# A nanobody against a fungal TUDOR domain protein

The surface that this nanobody covers combines an acidic stretch of helix, the loop that follows it, and strands bearing lysine and arginine. It belongs to the hypervirulence associated protein TUDOR domain-containing protein from leotiomyceta. Every structure and binding outcome here comes from computation, not experiment.

Target sequence: MTEKNQPSSKQGEPIEEGDHVYTRIRGGRHEGDVERIVTTQDEAEEEGVKNPPKVIFTDQKGKRVAHNPGTLDITEEAEHGK

Starting nanobody: QVQLQESGGGLVQAGGSLRLSCAASGSTSNIFSMGWYRQAPGKQRELVAAITSGGSTRYANSVKGRFTISRDNAANTVYLQMNSLKPEDTAVYYCNVQTKLSENEFDNYWGQGTQVTVSS

Predicted starting complex, target first:
């Protein structure tokens, strides 16, 4: 088995692609569905970010953003009626 | 601020080839990444190939050896040569250009999408 960084949310939950995440920023928040998780330096360089691990998602304004996993909350608002 | 013009999609028989082109115009300074994503019906959009300003390339495993990405920096144009096409390559292909705003933030620009259909 290969040892890899296992990214966890601020609450300690594993973050997976497709999870809805958010974080607060000055003047609001970024939220979106996780598109990619980069855990190696090679992956980070491909995305133009530093200091993996990073969680990448597109926010509500269409910007692609990268955040440390430990600063994110997972919003598991599964649709019970859907 | 960045406009993208895609071309090259269409219908082709399995085993055939297509070449996609995407030209970026407008405010093209700070382009970091140019590439292609694709989305088949009922599936999530996935990376096909990307090339950075530094020349690093990345390919989805399913296309390695068959697809080649290249860019012409003077023309701000990215190309995807698609050889040995298979029905599983059928999708809408989107040009993607990312401009770097900061270490953690990029603007995304997307083409309108071009249909590639590979018949058996």
């Amino acid at each position: 088995m290969t040892e890899k960084n296992q990214p966890s949310s601020k609450q300690g939950e594993p973050i997976e692609e497709g999870d809805h995440v958010y974080t607060r920023i000055r003047g609001g928040r970024h939220e979106g569905d996780v598109e990619r998780i980069v855990t190696t330096q090679d992956e980070a360089e491909e995305e133009g970010v530093k200091n993996p691990p990073k969680v990448i998602f597109t926010d509500q304004k269409g910007k692609r953003v990268a955040h440390n996993p430990g600063t994110l909350d997972i919003t598991e608002e599964a649709e019970h009626g859907k | 601020q960045v406009q993208l013009q895609e071309s090259g999609g269409g219908l082709v028989q399995a085993g055939g080839s297509l070449r996609l082109s995407c030209a970026a115009s407008g405010s093209t300074s700070n382009i970091f990444s140019m590439g292609w994503y694709r989305q088949a019906p009922g599936k999530q959009r996935e990376l096909v190939a990307a090339i950075t300003s530094g020349g690093s390339t990345r390919y989805a495993n399913s296309v390695k050896g068959r697809f080649t990405i290249s860019r012409d920096n003077a023309a701000n144009t990215v190309y995807l040569q698609m050889n040995s096409l298979k029905p599983e390559d059928t999708a809408v292909y989107y040009c993607n250009v990312q401009t770097k705003l900061s270490e953690n933030e990029f603007d995304n620009y997307w083409g309108q999408g071009t249909q590639v259909t590979v018949s058996s």

Numbering runs sequentially along each chain and follows no antibody scheme. On the target, the helix supplies Glu45 to Glu47, the loop Gly48 to Asn51, and one strand Gly62 to Ala66. The binder's recognition loops CDR1 and CDR2 face the helix, while CDR3 lies along the strand and loop. Each candidate makes one replacement in the best design so far and is compared with it.

## 1. R58K

Exchanging arginine for lysine in CDR2 leaves predicted binding about the same, and R58K is not kept. Binder Arg58 forms salt bridges with target Glu46 and Glu47, whereas lysine only grazes Glu47. Leaving the like charge of target Arg36 may offset that loss, as may new CDR3 contacts with target Gly62 and Arg64.

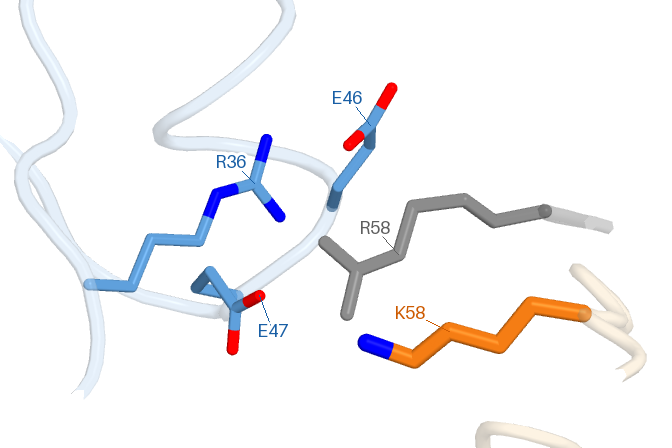
R58K, with the old side chain in gray, the new one in orange, and target Arg36, Glu46 and Glu47 in blue. The close-ups each come from a single predicted structure, whose polar contacts are dashed; the discussion ignores those that don't recur across predictions.

## 2. F106Y

In CDR3, F106Y is expected to hurt. Binder Phe106 rests on target Gly48 and Val49, and its backbone hydrogen-bonds to that of target Arg64. The tyrosine candidate cannot be placed reliably, perhaps because the added hydroxyl lacks room or a partner. Phenylalanine stays.

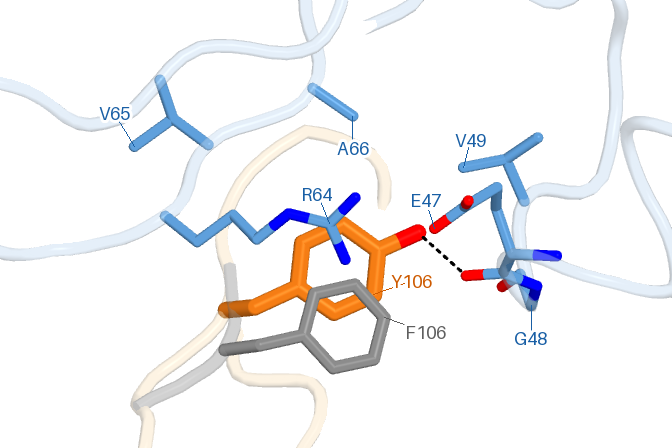
F106Y beside target Glu47 to Val49 and Arg64 to Ala66.

## 3. S56I

The CDR2 replacement S56I is predicted to stabilize the complex greatly. Serine has no lasting contact, but isoleucine lies against target Glu45 and Glu46, and binder Thr52 now meets Glu46 too. Glutamate carries methylene groups beneath its charged tip, so even an acidic helix can offer nonpolar surface, which probably explains the gain. Ile56 is carried forward.

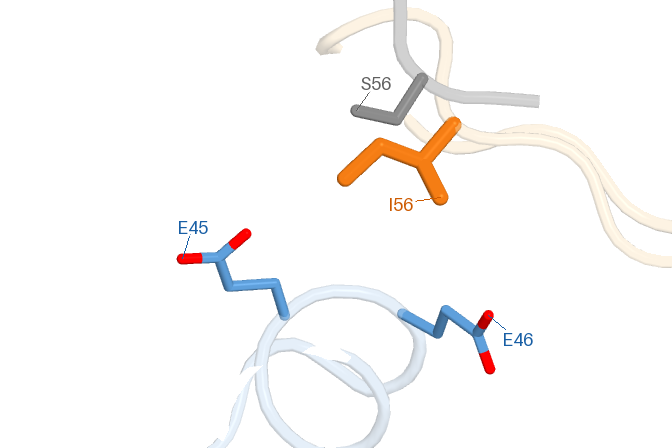
S56I with target Glu45 and Glu46.

## 4. N104V

Predicted binding weakens with N104V in CDR3, so asparagine remains. Both residues touch target Ala66 and share a backbone hydrogen bond with it. These unchanged contacts do not explain the loss.

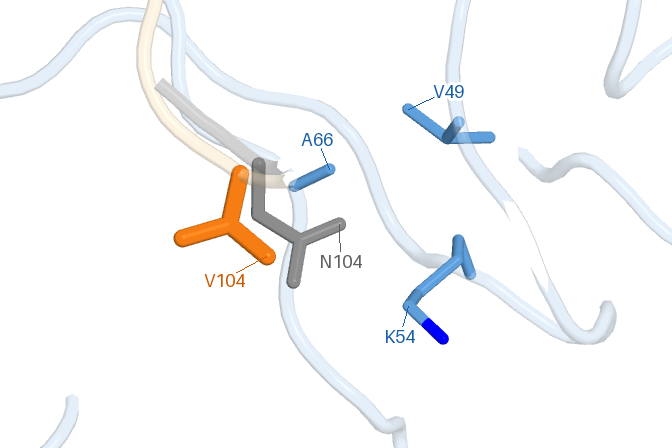
N104V with target Val49, Lys54 and Ala66.

## 5. D107P

D107P, also in CDR3, is predicted to destabilize the complex severely and is dropped. Binder Asp107 forms a salt bridge with target Lys63; with proline, no dependable binding arrangement emerges. Proline both removes the charge and constrains the backbone, and either effect could be responsible.

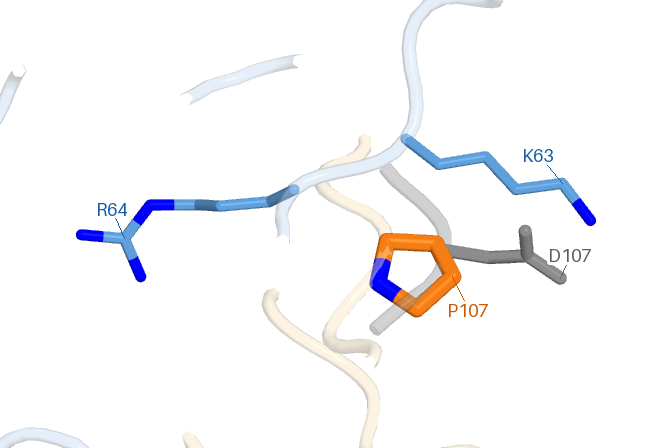
D107P near target Lys63 and Arg64.

## 6. F32M

The CDR1 candidate F32M is expected to hurt badly. Binder Phe32 covers target Glu46, Glu47 and Gly48, where helix turns into loop. Methionine leaves the nanobody's position uncertain, suggesting that a flexible chain cannot stand in for the flat ring. Phe32 is retained.

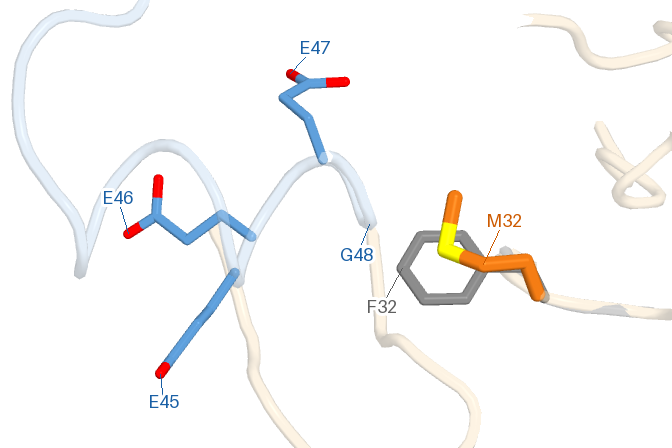
F32M beside target Glu45 to Gly48.

## 7. E105Q

Removing a CDR3 charge through E105Q makes little predicted difference, and glutamate stays. Either side chain leans on target Lys63, so this contact seems to owe little to charge attraction.

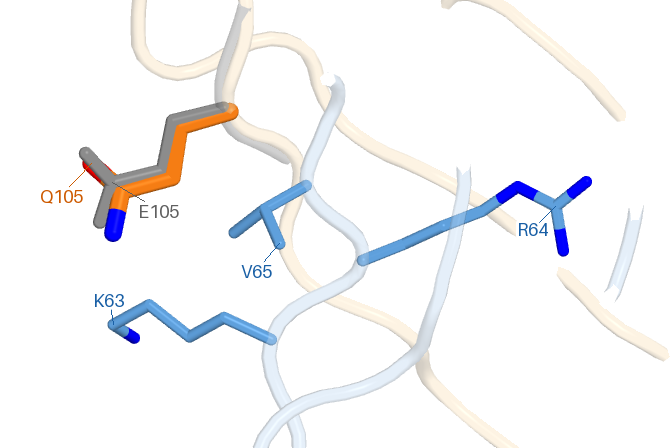
E105Q with target Lys63, Arg64 and Val65.

## 8. I56F

An aromatic ring in CDR2, introduced by I56F, is predicted to destabilize the complex. Isoleucine reaches target Glu45 and Glu46, phenylalanine only Glu46. Binder Phe32 and Thr52 also lose their packing against Glu46, as does binder Arg58 against target Arg36. The larger side chain apparently unsettles its neighbours, and Ile56 remains.

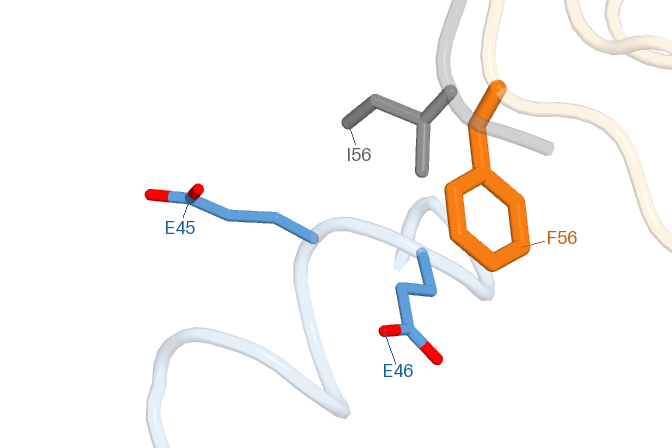
I56F with target Glu45 and Glu46.

## 9. R58S

A large predicted loss follows R58S in CDR2, which is discarded. In the best design so far, Arg58 lies against target Arg36 and Glu46 and forms a salt bridge with Glu47, despite the positive charges of target Arg36 and Arg64 nearby. Serine merely brushes Glu46. Since lysine was tolerated in the starting design, length, positive charge or both seem to matter.

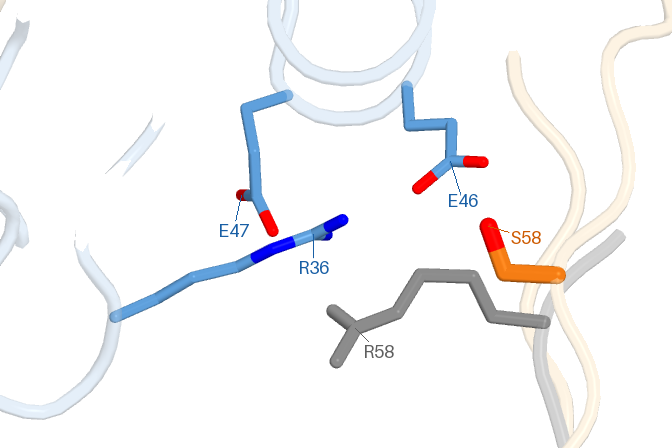
R58S near target Arg36, Glu46 and Glu47.

## 10. Q98W

At the base of CDR3, Q98W is expected to hurt and is not kept. Glutamine hardly reaches target Arg64, while tryptophan presses against both Arg64 and target Glu47. Added contact alone cannot explain a loss; the bulky ring may crowd the site or shield charged groups from water.

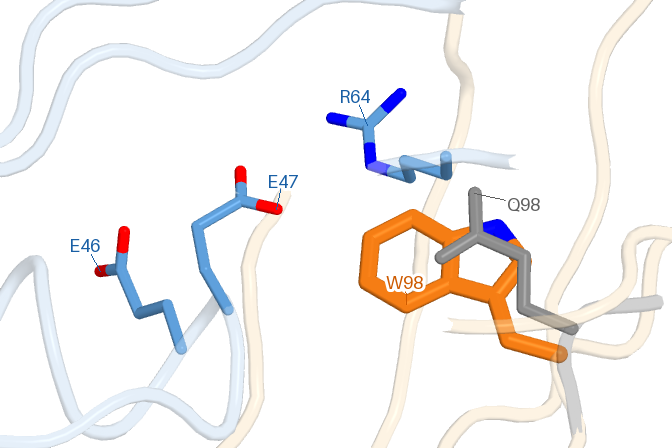
Q98W with target Glu46, Glu47 and Arg64.

## 11. K100R

K100R in CDR3 is expected to help, and this candidate becomes the best design so far. Lysine and arginine each donate a hydrogen bond to the backbone of target Gly48, while the replacement costs binder Phe106 its contact with target Val49. Arginine's planar tip may offer better bonding geometry, but the contacts leave the gain unexplained.

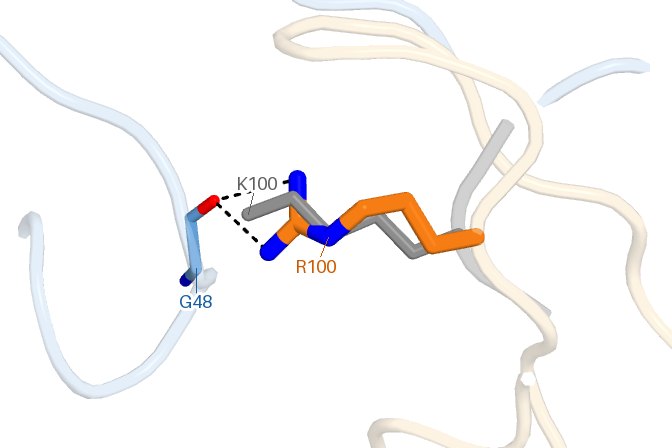
K100R beside target Gly48.

## 12. F32L

Placing leucine in CDR1 with F32L is predicted to destabilize the complex greatly, so Phe32 stays. Without the ring that spans target Glu46 to Gly48, the nanobody finds no convincing placement. Leucine and methionine together suggest that hydrophobicity is insufficient here and that aromatic shape matters.

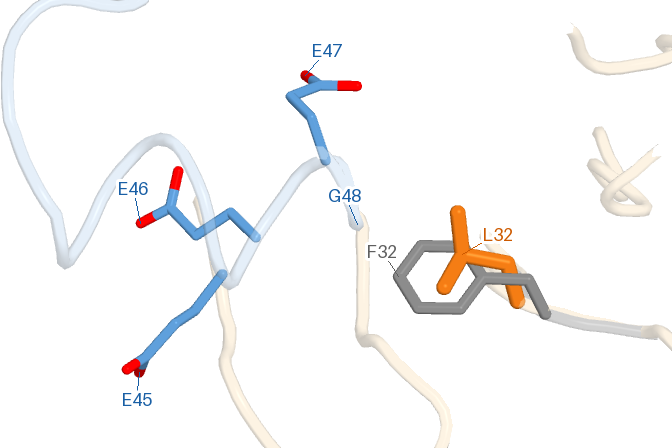
F32L beside target Glu45 to Gly48.

## 13. I56F

With binder Arg100 now present, I56F is again expected to hurt and is set aside. The ring keeps target Glu46 but loses Glu45, and binder Thr52 and Arg58 lose packing as well. Gains in CDR3, between Glu103 and target Lys50 and between Phe106 and target Val49 and Arg64, apparently fail to compensate.

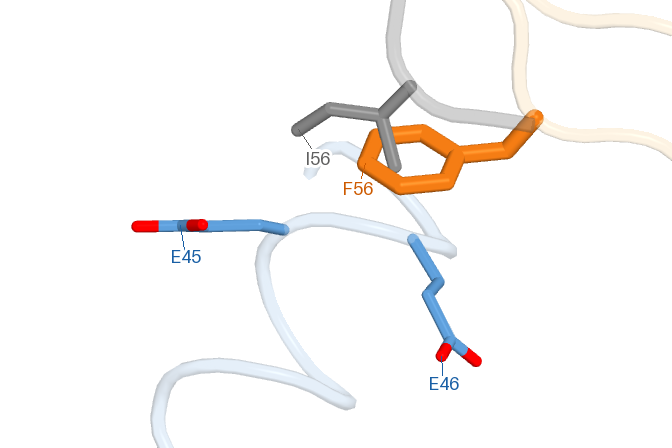
I56F alongside target Glu45 and Glu46.

## 14. T52S

Trimming a methyl group from CDR2 with T52S is predicted to destabilize the complex sharply. Binder Thr52 sits against target Glu46, whereas the serine candidate has no reliably modelled interface. The methyl may fill a small gap or help shape the loop. Threonine is retained.

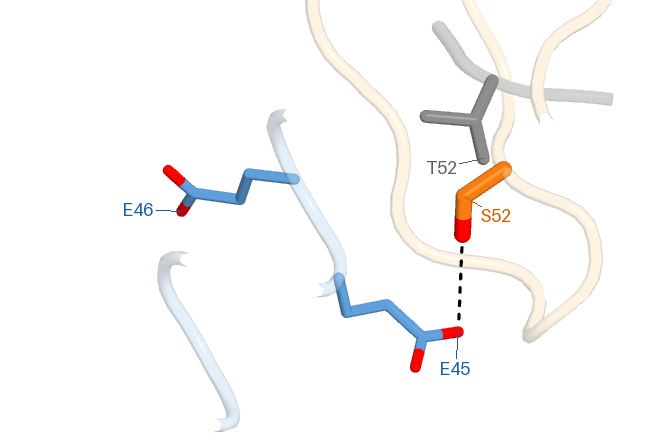
T52S near target Glu45 and Glu46.

## 15. Q98L

The CDR3 replacement Q98L is predicted to stabilize the complex and is carried forward. Leucine turns glutamine's glancing contact with target Arg64 into packing, and binder Phe106 also settles against that arginine. Given the tryptophan result, a nonpolar side chain of moderate size plausibly suits the hydrocarbon stem of Arg64.

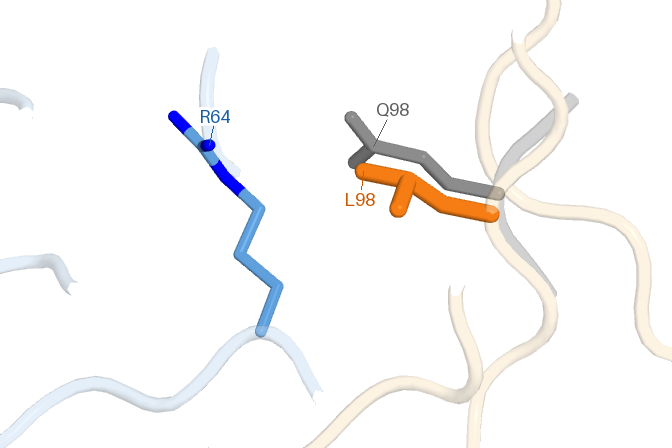
Q98L with target Arg64.

## 16. N104V

In this later background, N104V is expected to be neutral and is not adopted. The packing and backbone hydrogen bond with target Ala66 persist. Elsewhere, binder Glu103 gains a salt bridge to target Lys50 and binder Asn108 a hydrogen bond to target Gly62, while binder Glu105 approaches the like charge of target Asp59. The contrast with candidate 4 suggests that a replacement's effect depends on the surrounding sequence.

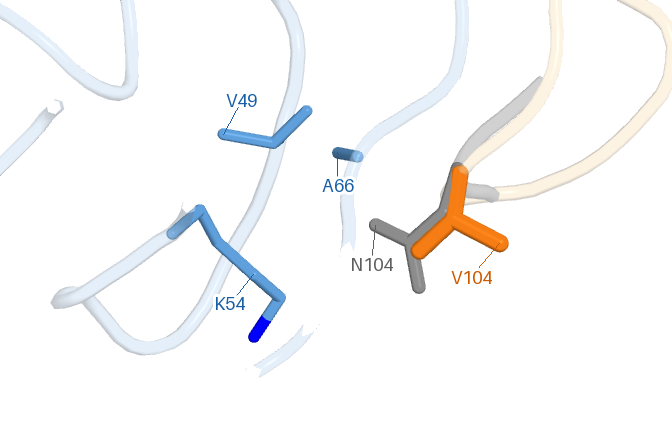
N104V alongside target Val49, Lys54 and Ala66.

## 17. E105K

Reversing a CDR3 charge with E105K leaves predicted stability essentially unchanged, and Glu105 stays. Lysine keeps the contact with target Lys63 and adds one with Val65. Acidic, neutral and basic residues fare alike, so charge appears unimportant here.

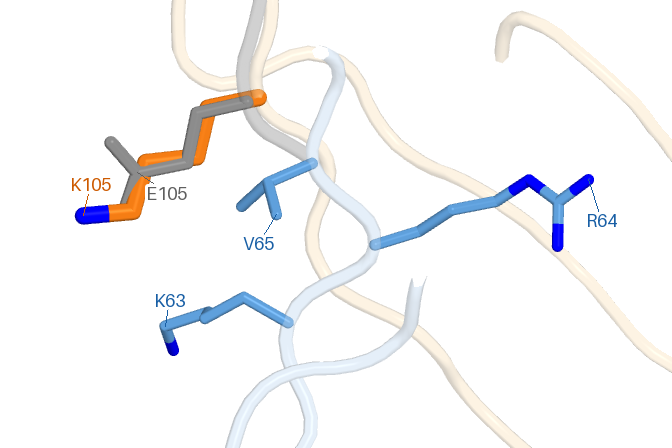
E105K with target Lys63, Arg64 and Val65.

## 18. N108Q

Lengthening a CDR3 amide through N108Q is expected neither to help nor to hurt, so asparagine remains. Asparagine only skims target Thr58, Gly62 and Arg64. Glutamine hydrogen-bonds to Thr58 and the Gly62 backbone and rests on Arg64, but these interactions may merely repay the cost of shedding water and ordering a longer side chain.

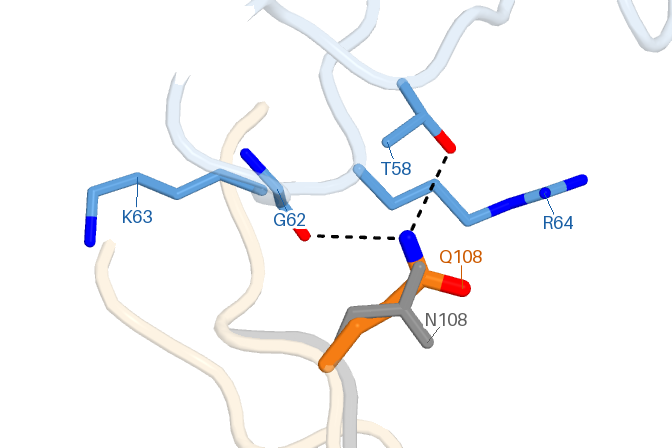
N108Q with target Thr58, Gly62, Lys63 and Arg64.

## What this target wants from a binder

The best design overall is candidate 15, which carries S56I, Q98L and K100R. Its interface is confidently modelled, and it is predicted to bind far better than the starting nanobody.

Final sequence: QVQLQESGGGLVQAGGSLRLSCAASGSTSNIFSMGWYRQAPGKQRELVAAITSGGITRYANSVKGRFTISRDNAANTVYLQMNSLKPEDTAVYYCNVLTRLSENEFDNYWGQGTQVTVSS

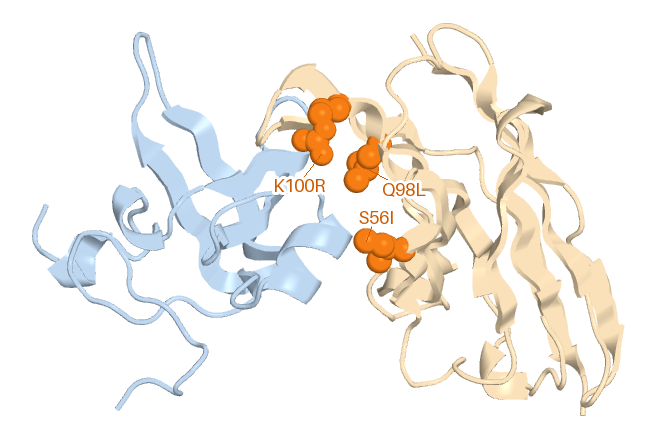
The final complex, with the target in pale blue, the binder in pale orange, and side chains that differ from the start as orange spheres.

Against the target's acidic helix, the predictions favor closely fitted binder side chains: phenylalanine at 32, threonine at 52 and isoleucine at 56, the source of the largest gain, together with a long, positive residue at 58. Along the loop and strand, they favor leucine at binder position 98 and phenylalanine at 106 against target Arg64, arginine at 100 by target Gly48, and aspartate at 107 opposite target Lys63. Binder positions 104 and 106 pair with the strand through their backbones, while 105 and 108 tolerate the replacements tried.

The predictions disfavor trading the ring at 32 for methionine or leucine, shrinking 52 or 58 to serine, putting bulky aromatics at 56 or 98, adding a hydroxyl at 106, and placing proline at 107. Valine at 104 is neutral at best. On this charged surface, nonpolar packing of the right size appears more useful than simply adding contacts.